# Editing a minibinder against BP74 N-terminal domain-containing protein

Target sequence: MSIKKHLTKMLAAPLAFCAATASSAEVAYFEFTDVKPEQTFVIQLTDKAKIQQARDILANGQADFYHVMGYVTPSPAPYNPRWQYHLDTDTISFFEFAIEVCDASMQYVQEHLDEVGGAFLPGNIWCPWSSKLVREVGVPTQE

Starting binder: QNEAEMYEMMEKLFDAYIEILEAELKNGGPPPPPPPFGAGKSPEERLEEAKKMKEMFEKMEKEQQ

Modelled complex:
């Protein structure tokens, strides 16, 4: 008496899955100083190319050549607790030549926030020539 | 691409600055901004320099695109 073994062939549905590579949105924070190295300013970057550019500047020791610029928003940001203003994340760029029209210290900008976007810092554009990118930081939580 | 955004921002800076300098020359309006740029220069000299800087950034932006 032969016992019949049932081989039930389960048809595996073809696994045509495009492994959607999860692209997590990245947020990174960097500090820069000016002429007073104890005064630090925090910027937020969300563009992958700009984040990589900032990391390259630090890794290659290029902070004396590439400086931070962007639009001033005259309100505090949680990640920049030392200052009553911040740079608009989407406007941040790095520049390599002196532009005196948009050059001012962090302290001078804070003391003259009500003047930004008029005769002082036309267009709300700030390009601190003495700015030196110093490190990537974790999420700043407060002063 | 990031360089093009930077040059476009510089163009906007000089557009705003040129408007201020032109208003000063036309109306005898408020003093120009207290920039280190253009110290010891006439308003006319500052205006010409600002126009040249704008043209340079326009050219640089187009070279990146």
């Amino acid at each position: 008496m032969s016992i019949k073994k049932h081989l039930t062939k389960m048809l595996a549905a073809p696994l045509a899955f495009c492994a959607a590579t999860a692209s997590s949105a990245e947020v990174a924070y960097f500090e820069f100083t000016d002429v007073k190295p104890e005064q630090t300013f925090v910027i937020q970057l969300t563009d992958k190319a700009k984040i990589q550019q900032a990391r390259d500047i630090l890794a290659n020791g290029q902070a004396d050549f590439y400086h931070v610029m962007g639009y001033v928003t005259p309100s505090p940001a949680p990640y920049n607790p030392r200052w009553q203003y911040h740079l608009d994340t989407d406007t941040i760029s790095f520049f390599e030549f002196a532009i005196e029209v948009c050059d001012a210290s962090m302290q001078y900008v804070q003391e003259h926030l009500d003047e930004v976007g008029g005769a002082f810092l036309p267009g709300n554009i700030w390009c601190p020539w003495s700015s030196k990118l110093v490190r990537e930081v974790g999420v700043p939580t407060q002063e | 691409q990031n360089e093009a955004e930077m040059y476009e921002m510089m163009e906007k800076l000089f557009d705003a600055y040129i408007e201020i300098l032109e208003a000063e020359l036309k109306n005898g309006g408020p003093p120009p901004p207290p920039p280190p740029f253009g110290a010891g220069k006439s308003p006319e000299e500052r205006l010409e320099e600002a126009k040249k800087m704008k043209e340079m950034f326009e050219k640089m932006e187009k070279e990146q695109q």

All structures and outcomes here are computed, and none has been tested experimentally.

## K12A/F57N

Binder Lys12 grazes target Tyr71 and Ile125, while binder Phe57 rests against target Phe97 and Ile99. Is K12A/F57N likely to make the binder stickier?

No, likely less sticky, so the starting design remains the incumbent. The candidate cannot be placed reliably. Losing Phe57's hydrophobic ring is a plausible cause, though neither edit is tested alone.

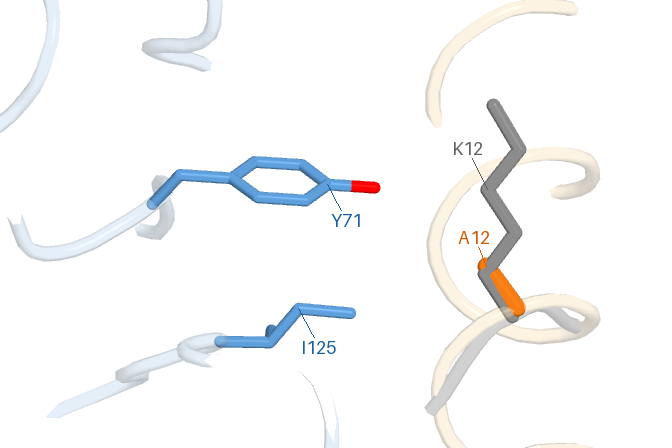
K12A near target Tyr71 and Ile125, with the old side chain gray, the new one orange and target residues blue. These views use one predicted model apiece and draw its polar contacts as dashes; the text counts only contacts that most of the models share.

## L13K/M53V

In the first helix, binder Leu13 nestles among target Val101, Cys102, Pro122 and Ile125; binder Met53 makes no lasting contact. What is L13K/M53V likely to do to binding?

Likely diminish it greatly. No dependable binding arrangement emerges, perhaps because lysine brings a charge into a greasy site.

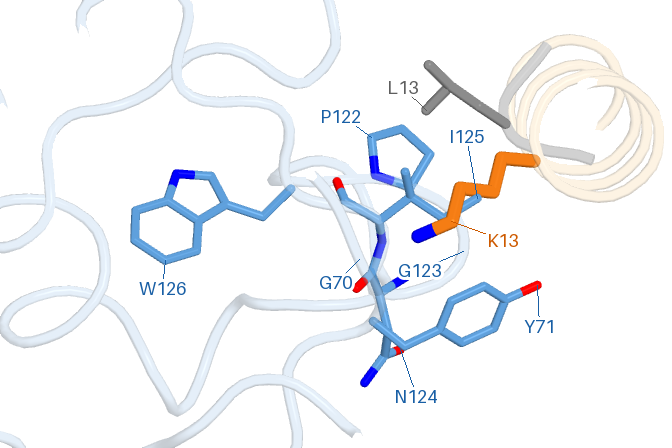
L13K, overlaid on the earlier pose, near target Tyr71, Pro122 and Ile125.

## I20V/E44A

Binder Ile20 meets target Gly118, Ala119 and Pro122, while binder Glu44 lies off the interface. Is I20V/E44A predicted to be the better binder?

No, predicted comparable, and the incumbent stays. The shorter valine reaches only target Ala119, suggesting that the other contacts contribute little.

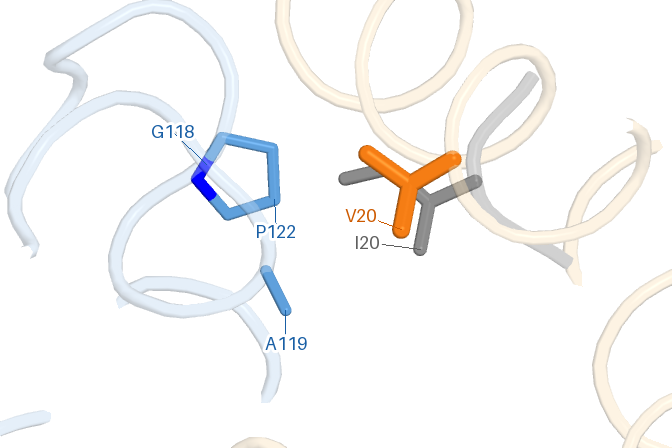
I20V beside target Gly118, Ala119 and Pro122.

## N2L

Binder Asn2 touches target Lys50 and hydrogen-bonds to Gln53. Would N2L hurt the binder's predicted grip?

No, it should improve it, and this candidate becomes the incumbent. Leucine lies against target Ala49, Lys50 and Gln53. Covering this helix's nonpolar atoms apparently outweighs the lost hydrogen bond.

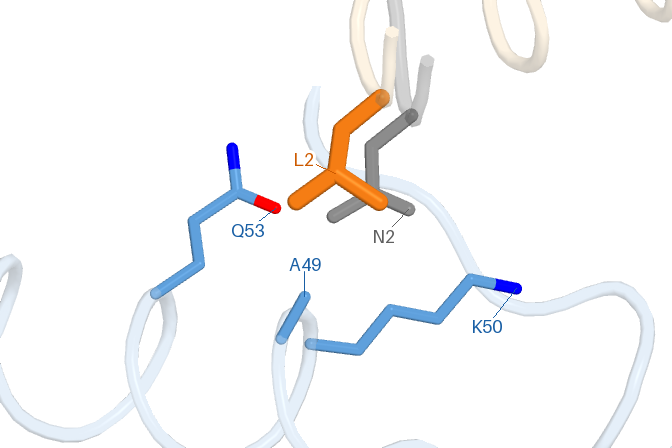
N2L beside target Ala49, Lys50 and Gln53.

## P35Y

Binder Pro35, in the loop, has no regular partner on the target. Does P35Y improve predicted recognition?

No, recognition looks unaffected, and the edit is set aside. Tyrosine only brushes target Tyr108, probably too lightly to matter.

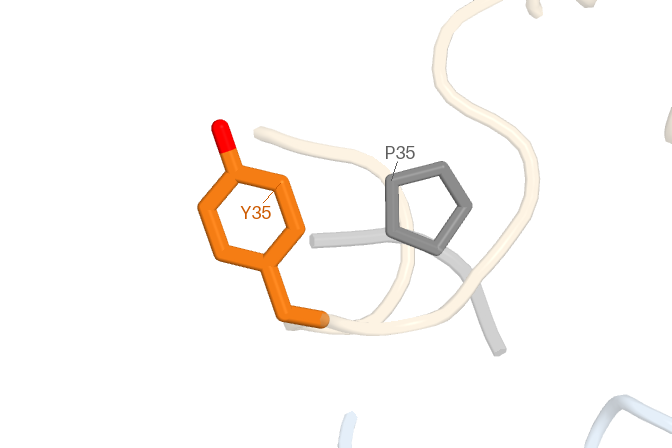
P35Y, with the old binder overlaid on the new pose and no target residue close enough to draw.

## M9Q/P36V

Binder Met9 spans target Met69, Gly70, Tyr71, Thr91 and Ile125; binder Pro36 skims target Glu100. Is M9Q/P36V likely to make the binder stickier?

No, likely less sticky. Gln9 hydrogen-bonds to target Ser93 and the Thr91 backbone but loses Gly70 and Ile125, while Val36 grazes target Asp103. The new bonds may not repay the lost nonpolar contact, though the loop edit could also contribute.

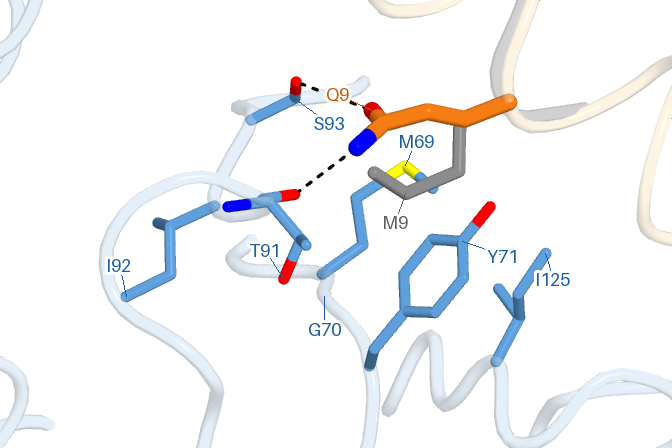
M9Q among target Met69, Tyr71, Thr91 and Ser93.

## L2I/F57N

Binder Leu2 covers target Ala49, Lys50 and Gln53, and binder Phe57 leans on target Phe97 and Ile99. What is L2I/F57N likely to do to binding?

Likely diminish it sharply. Both candidates carrying F57N lack a trustworthy pose, which casts suspicion on that edit without isolating it.

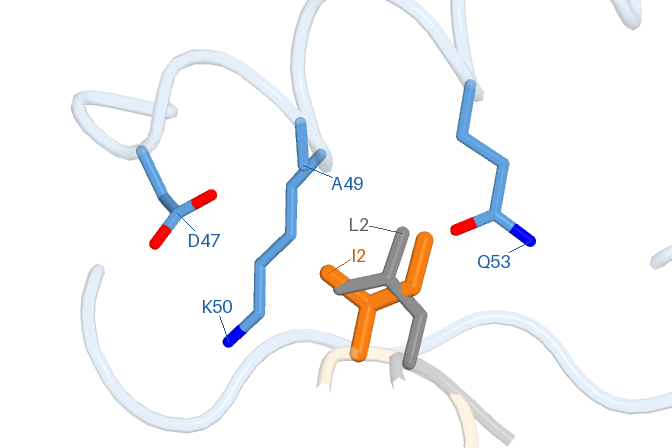
L2I near target Ala49, Lys50 and Gln53.

## F37Y

Binder Phe37 lies against target Glu100 and Val101, its backbone hydrogen-bonding to Glu100. Is F37Y predicted to be the better binder?

No, predicted comparable, so it is not kept. Tyrosine retains both neighbors, but now hydrogen-bonds to the target Ala119 backbone instead, seemingly an even trade.

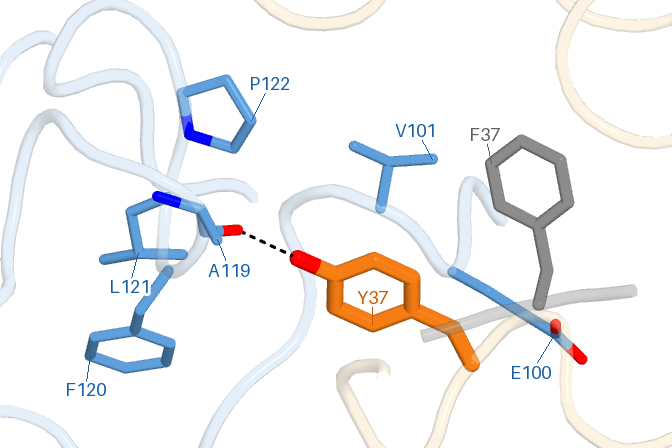
F37Y beside target Glu100, Val101 and Ala119.

## M10F/P35Y

Binder Met10 sits among target Met69, Phe95, Phe97 and Ile99, while binder Pro35 has no stable contact. Would M10F/P35Y hurt the predicted grip?

No, it should improve it, making this the incumbent. Phe10 keeps those neighbors and adds target Cys102 and Cys127; Tyr35 skims target Tyr108 and Phe120. Since P35Y alone made little difference, the gain probably comes from Phe10 filling a hydrophobic pocket more fully.

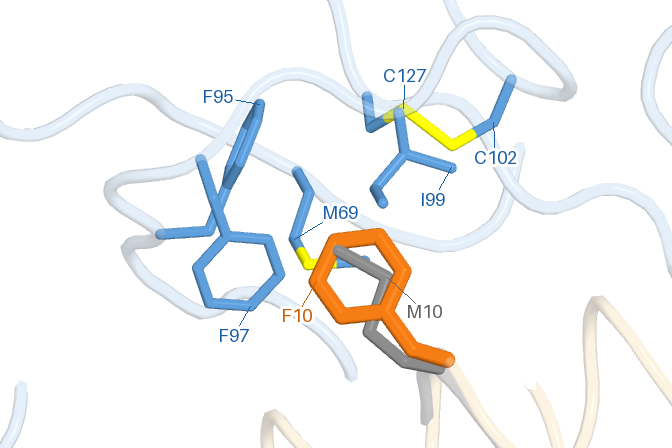
M10F among target Met69, Phe95, Ile99, Cys102 and Cys127.

## I20V/F37Y/Q64A

Binder Ile20 touches target Gly118, Ala119 and Pro122, binder Phe37 meets target Glu100 and Val101, and binder Gln64 is off the interface. Does I20V/F37Y/Q64A improve predicted recognition?

Yes, modelled recognition improves, and all three edits join the incumbent. Val20 touches only target Ala119, Tyr37 keeps the same neighbors, Ala64 gains none, and binder Phe10 loses target Cys102. These contacts do not explain the gain, and no single edit can take the credit.

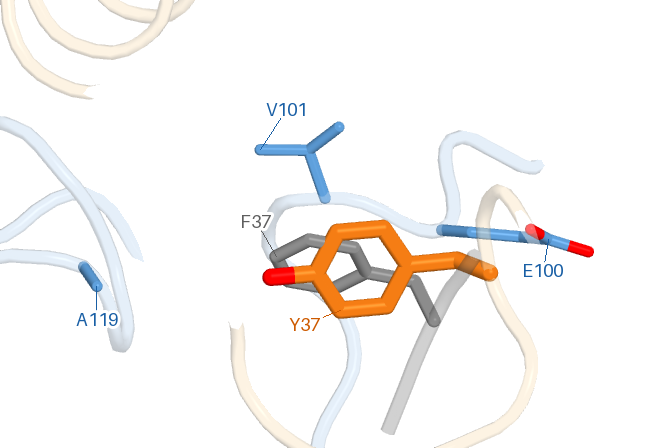
F37Y near target Glu100, Val101 and Ala119.

## M9W/Y37N

Binder Met9 lies across target Met69, Gly70, Tyr71 and Thr91, and binder Tyr37 covers target Glu100 and Val101. Is M9W/Y37N likely to make the binder stickier?

No, likely less sticky. Trp9 reaches only target Thr91 and Ile125, perhaps being too bulky for methionine's place. Asn37 loses contact, although binder Tyr35 takes over its partners. Either edit could be responsible.

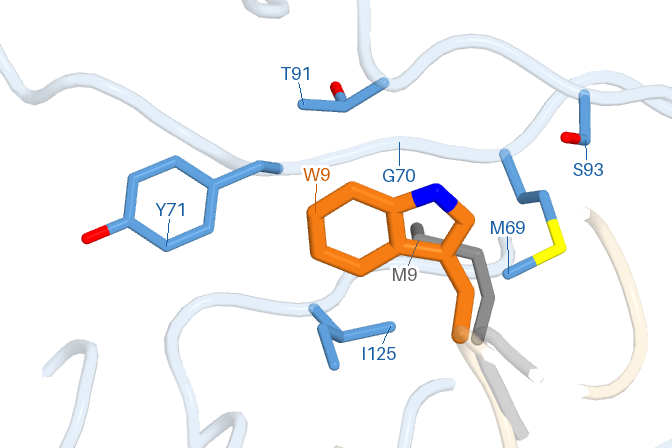
M9W near target Met69, Tyr71, Thr91 and Ile125.

## L2I/L13A/G38P

Binder Leu2 meets target Ala49, Lys50 and Gln53; binder Leu13 contacts target Val101, Cys102, Pro122 and Ile125; binder Gly38 brushes target Glu100. What is L2I/L13A/G38P likely to do to binding?

Likely diminish it greatly. Ile2 keeps only target Gln53 and Ala13 only Ile125, while Pro38 still brushes Glu100. Alanine plausibly leaves a cavity at the heart of the interface, but the other edits may share the blame.

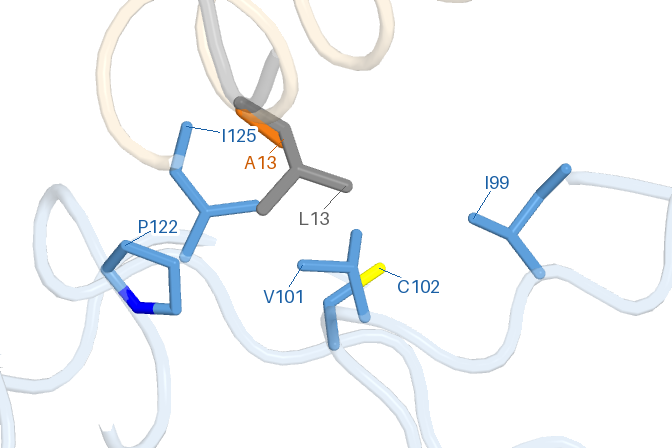
L13A among target Val101, Cys102, Pro122 and Ile125.

## F14Y/P33T/E63A

Binder Phe14 touches target Ile99 and Val101, binder Pro33 meets target Ala119 and Phe120, and binder Glu63 has no steady partner. Is F14Y/P33T/E63A predicted to be the better binder?

No, predicted comparable, so the incumbent stands. Tyr14 preserves the ring's contacts, Thr33 and Ala63 make none, and binder Phe10 regains target Cys102. Position 14 seems to have room for a hydroxyl.

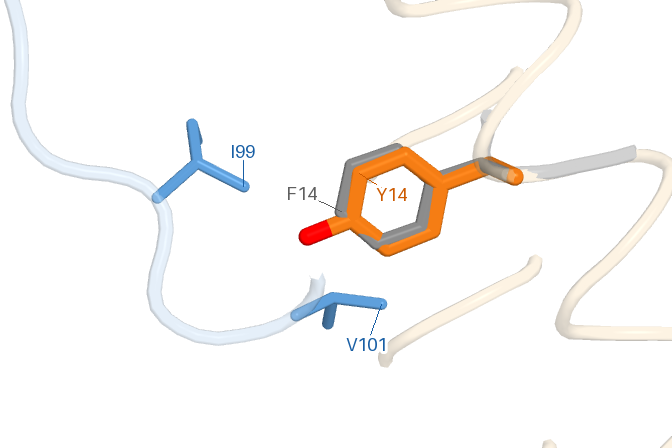
F14Y beside target Ile99 and Val101.

## P33T/P34D

Binder Pro33 rests on target Ala119 and Phe120, whereas binder Pro34 has no consistent contact. Would P33T/P34D hurt the predicted grip?

No, binding should hold steady, and the incumbent is retained. Neither new residue engages the target, again suggesting that Pro33's contacts are dispensable.

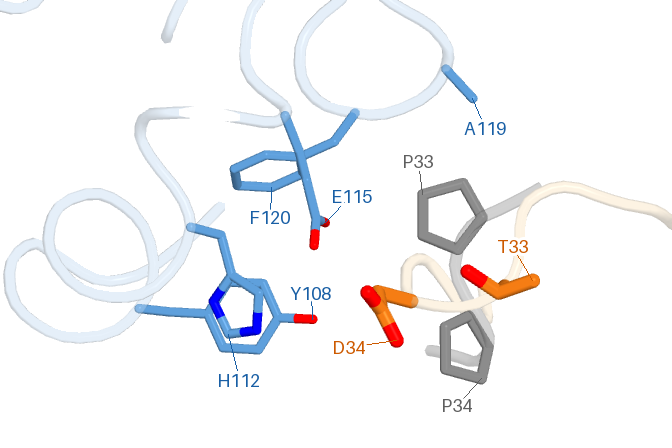
P33T/P34D near target Tyr108, Ala119 and Phe120.

## Y17K

Binder Tyr17 lies over target Val101 and Pro122. Does Y17K improve predicted recognition?

No, modelled recognition worsens. Lysine keeps target Pro122 but loses Val101, and binder Met6 slips from target Ser93. A flexible, charged chain probably covers this nonpolar patch less well than a ring.

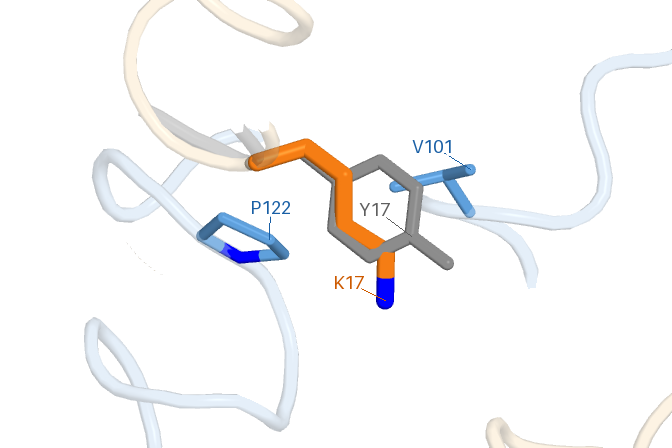
Y17K beside target Val101 and Pro122.

## L2E/F10M

Binder Leu2 contacts target Ala49, Lys50 and Gln53, while binder Phe10 sits among target Met69, Phe95, Ile99 and Cys127. Is L2E/F10M likely to make the binder stickier?

No, likely less sticky. Glu2 loses target Lys50 and approaches the similarly charged Asp47. Met10 picks up target Phe97 but falls short of Cys127. Charge repulsion and a less filled pocket may both count.

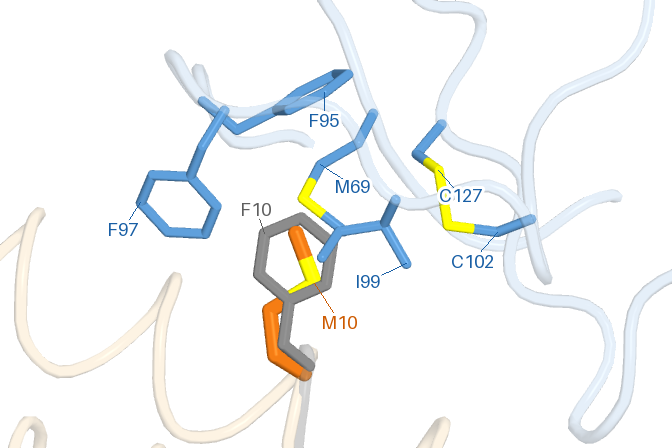
F10M among target Met69, Phe95, Phe97, Ile99 and Cys127.

## F10Q/Y17M

Binder Phe10 fills the pocket of target Met69, Phe95, Ile99 and Cys127, and binder Tyr17 covers target Val101 and Pro122. What is F10Q/Y17M likely to do to binding?

Likely diminish it severely. The binder shifts, and Gln10 hydrogen-bonds to target Ser93 and the Phe94 backbone. Met17 adds target Cys102 and Ile125, but the salt bridge from binder Glu5 to target Lys50 breaks. Losing the hydrophobic anchor at position 10 may drive the shift, though Y17M is not tested separately.

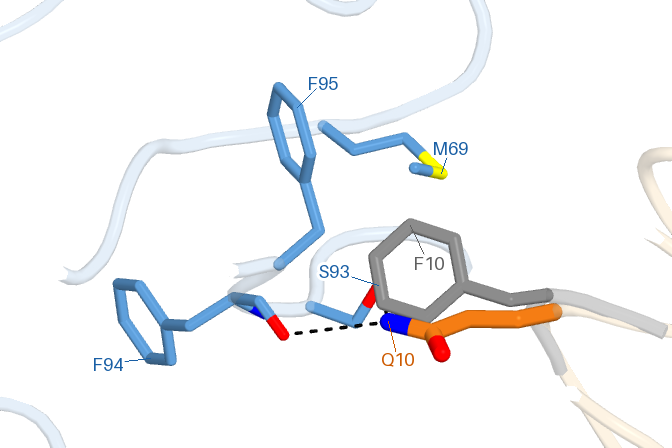
F10Q near target Met69, Ser93, Phe94 and Phe95, with the old binder overlaid on the new pose.

## P34D

Binder Pro34 sits in the loop without a lasting target contact. Is P34D predicted to be the better binder?

No, predicted comparable, and it is not adopted. Asp34 forms a backbone hydrogen bond to target Tyr108, which apparently adds little at this edge of the interface.

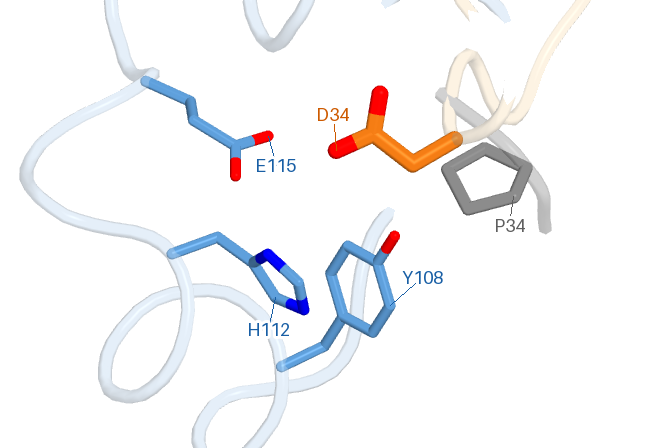
P34D near target Tyr108, His112 and Glu115.

## What this target wants from a binder

The best design carries N2L/M10F/I20V/P35Y/F37Y/Q64A. Its interface is confidently modelled, and it is predicted to bind far better than the starting design.

Final binder: QLEAEMYEMFEKLFDAYIEVLEAELKNGGPPPPPYPYGAGKSPEERLEEAKKMKEMFEKMEKEAQ

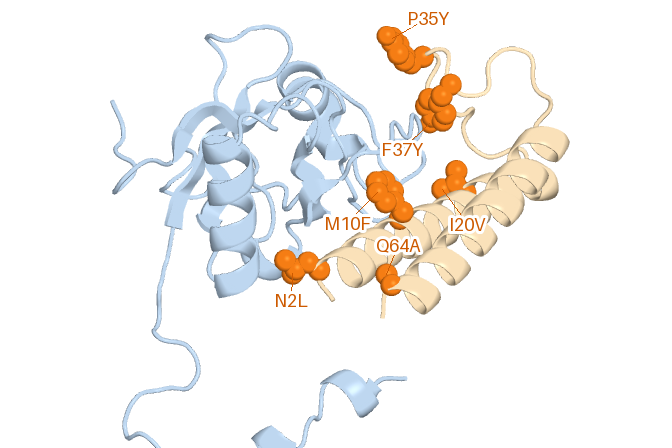
The final complex, with the target pale blue, the binder pale orange and side chains that differ from the start as orange spheres.

The predictions favor a largely hydrophobic face on the binder's first helix. The clearest evidence supports Leu2 against target Ala49, Lys50 and Gln53, Phe10 in the pocket around target Met69, Phe95 and Cys127, and tyrosine over lysine at position 17, against target Val101 and Pro122.

Combined edits also suggest keeping flexible Met9, aliphatic Leu13 and aromatic Phe57. Rings suit positions 14 and 37, where phenylalanine and tyrosine both fit. Binder Met6 and Tyr7 contact target Phe97, and binder Glu5 pairs with target Lys50, but these three remain untested. Binder positions 33 to 35 appear tolerant, and position 20 accepts valine or isoleucine.

The predictions disfavor candidates that put polar or charged side chains at positions 9, 10, 13, 17 or 57, shrink Leu13, enlarge Met9 to tryptophan, or place an acid near target Asp47. On this target, they favor well-fitted nonpolar contact over extra hydrogen bonds.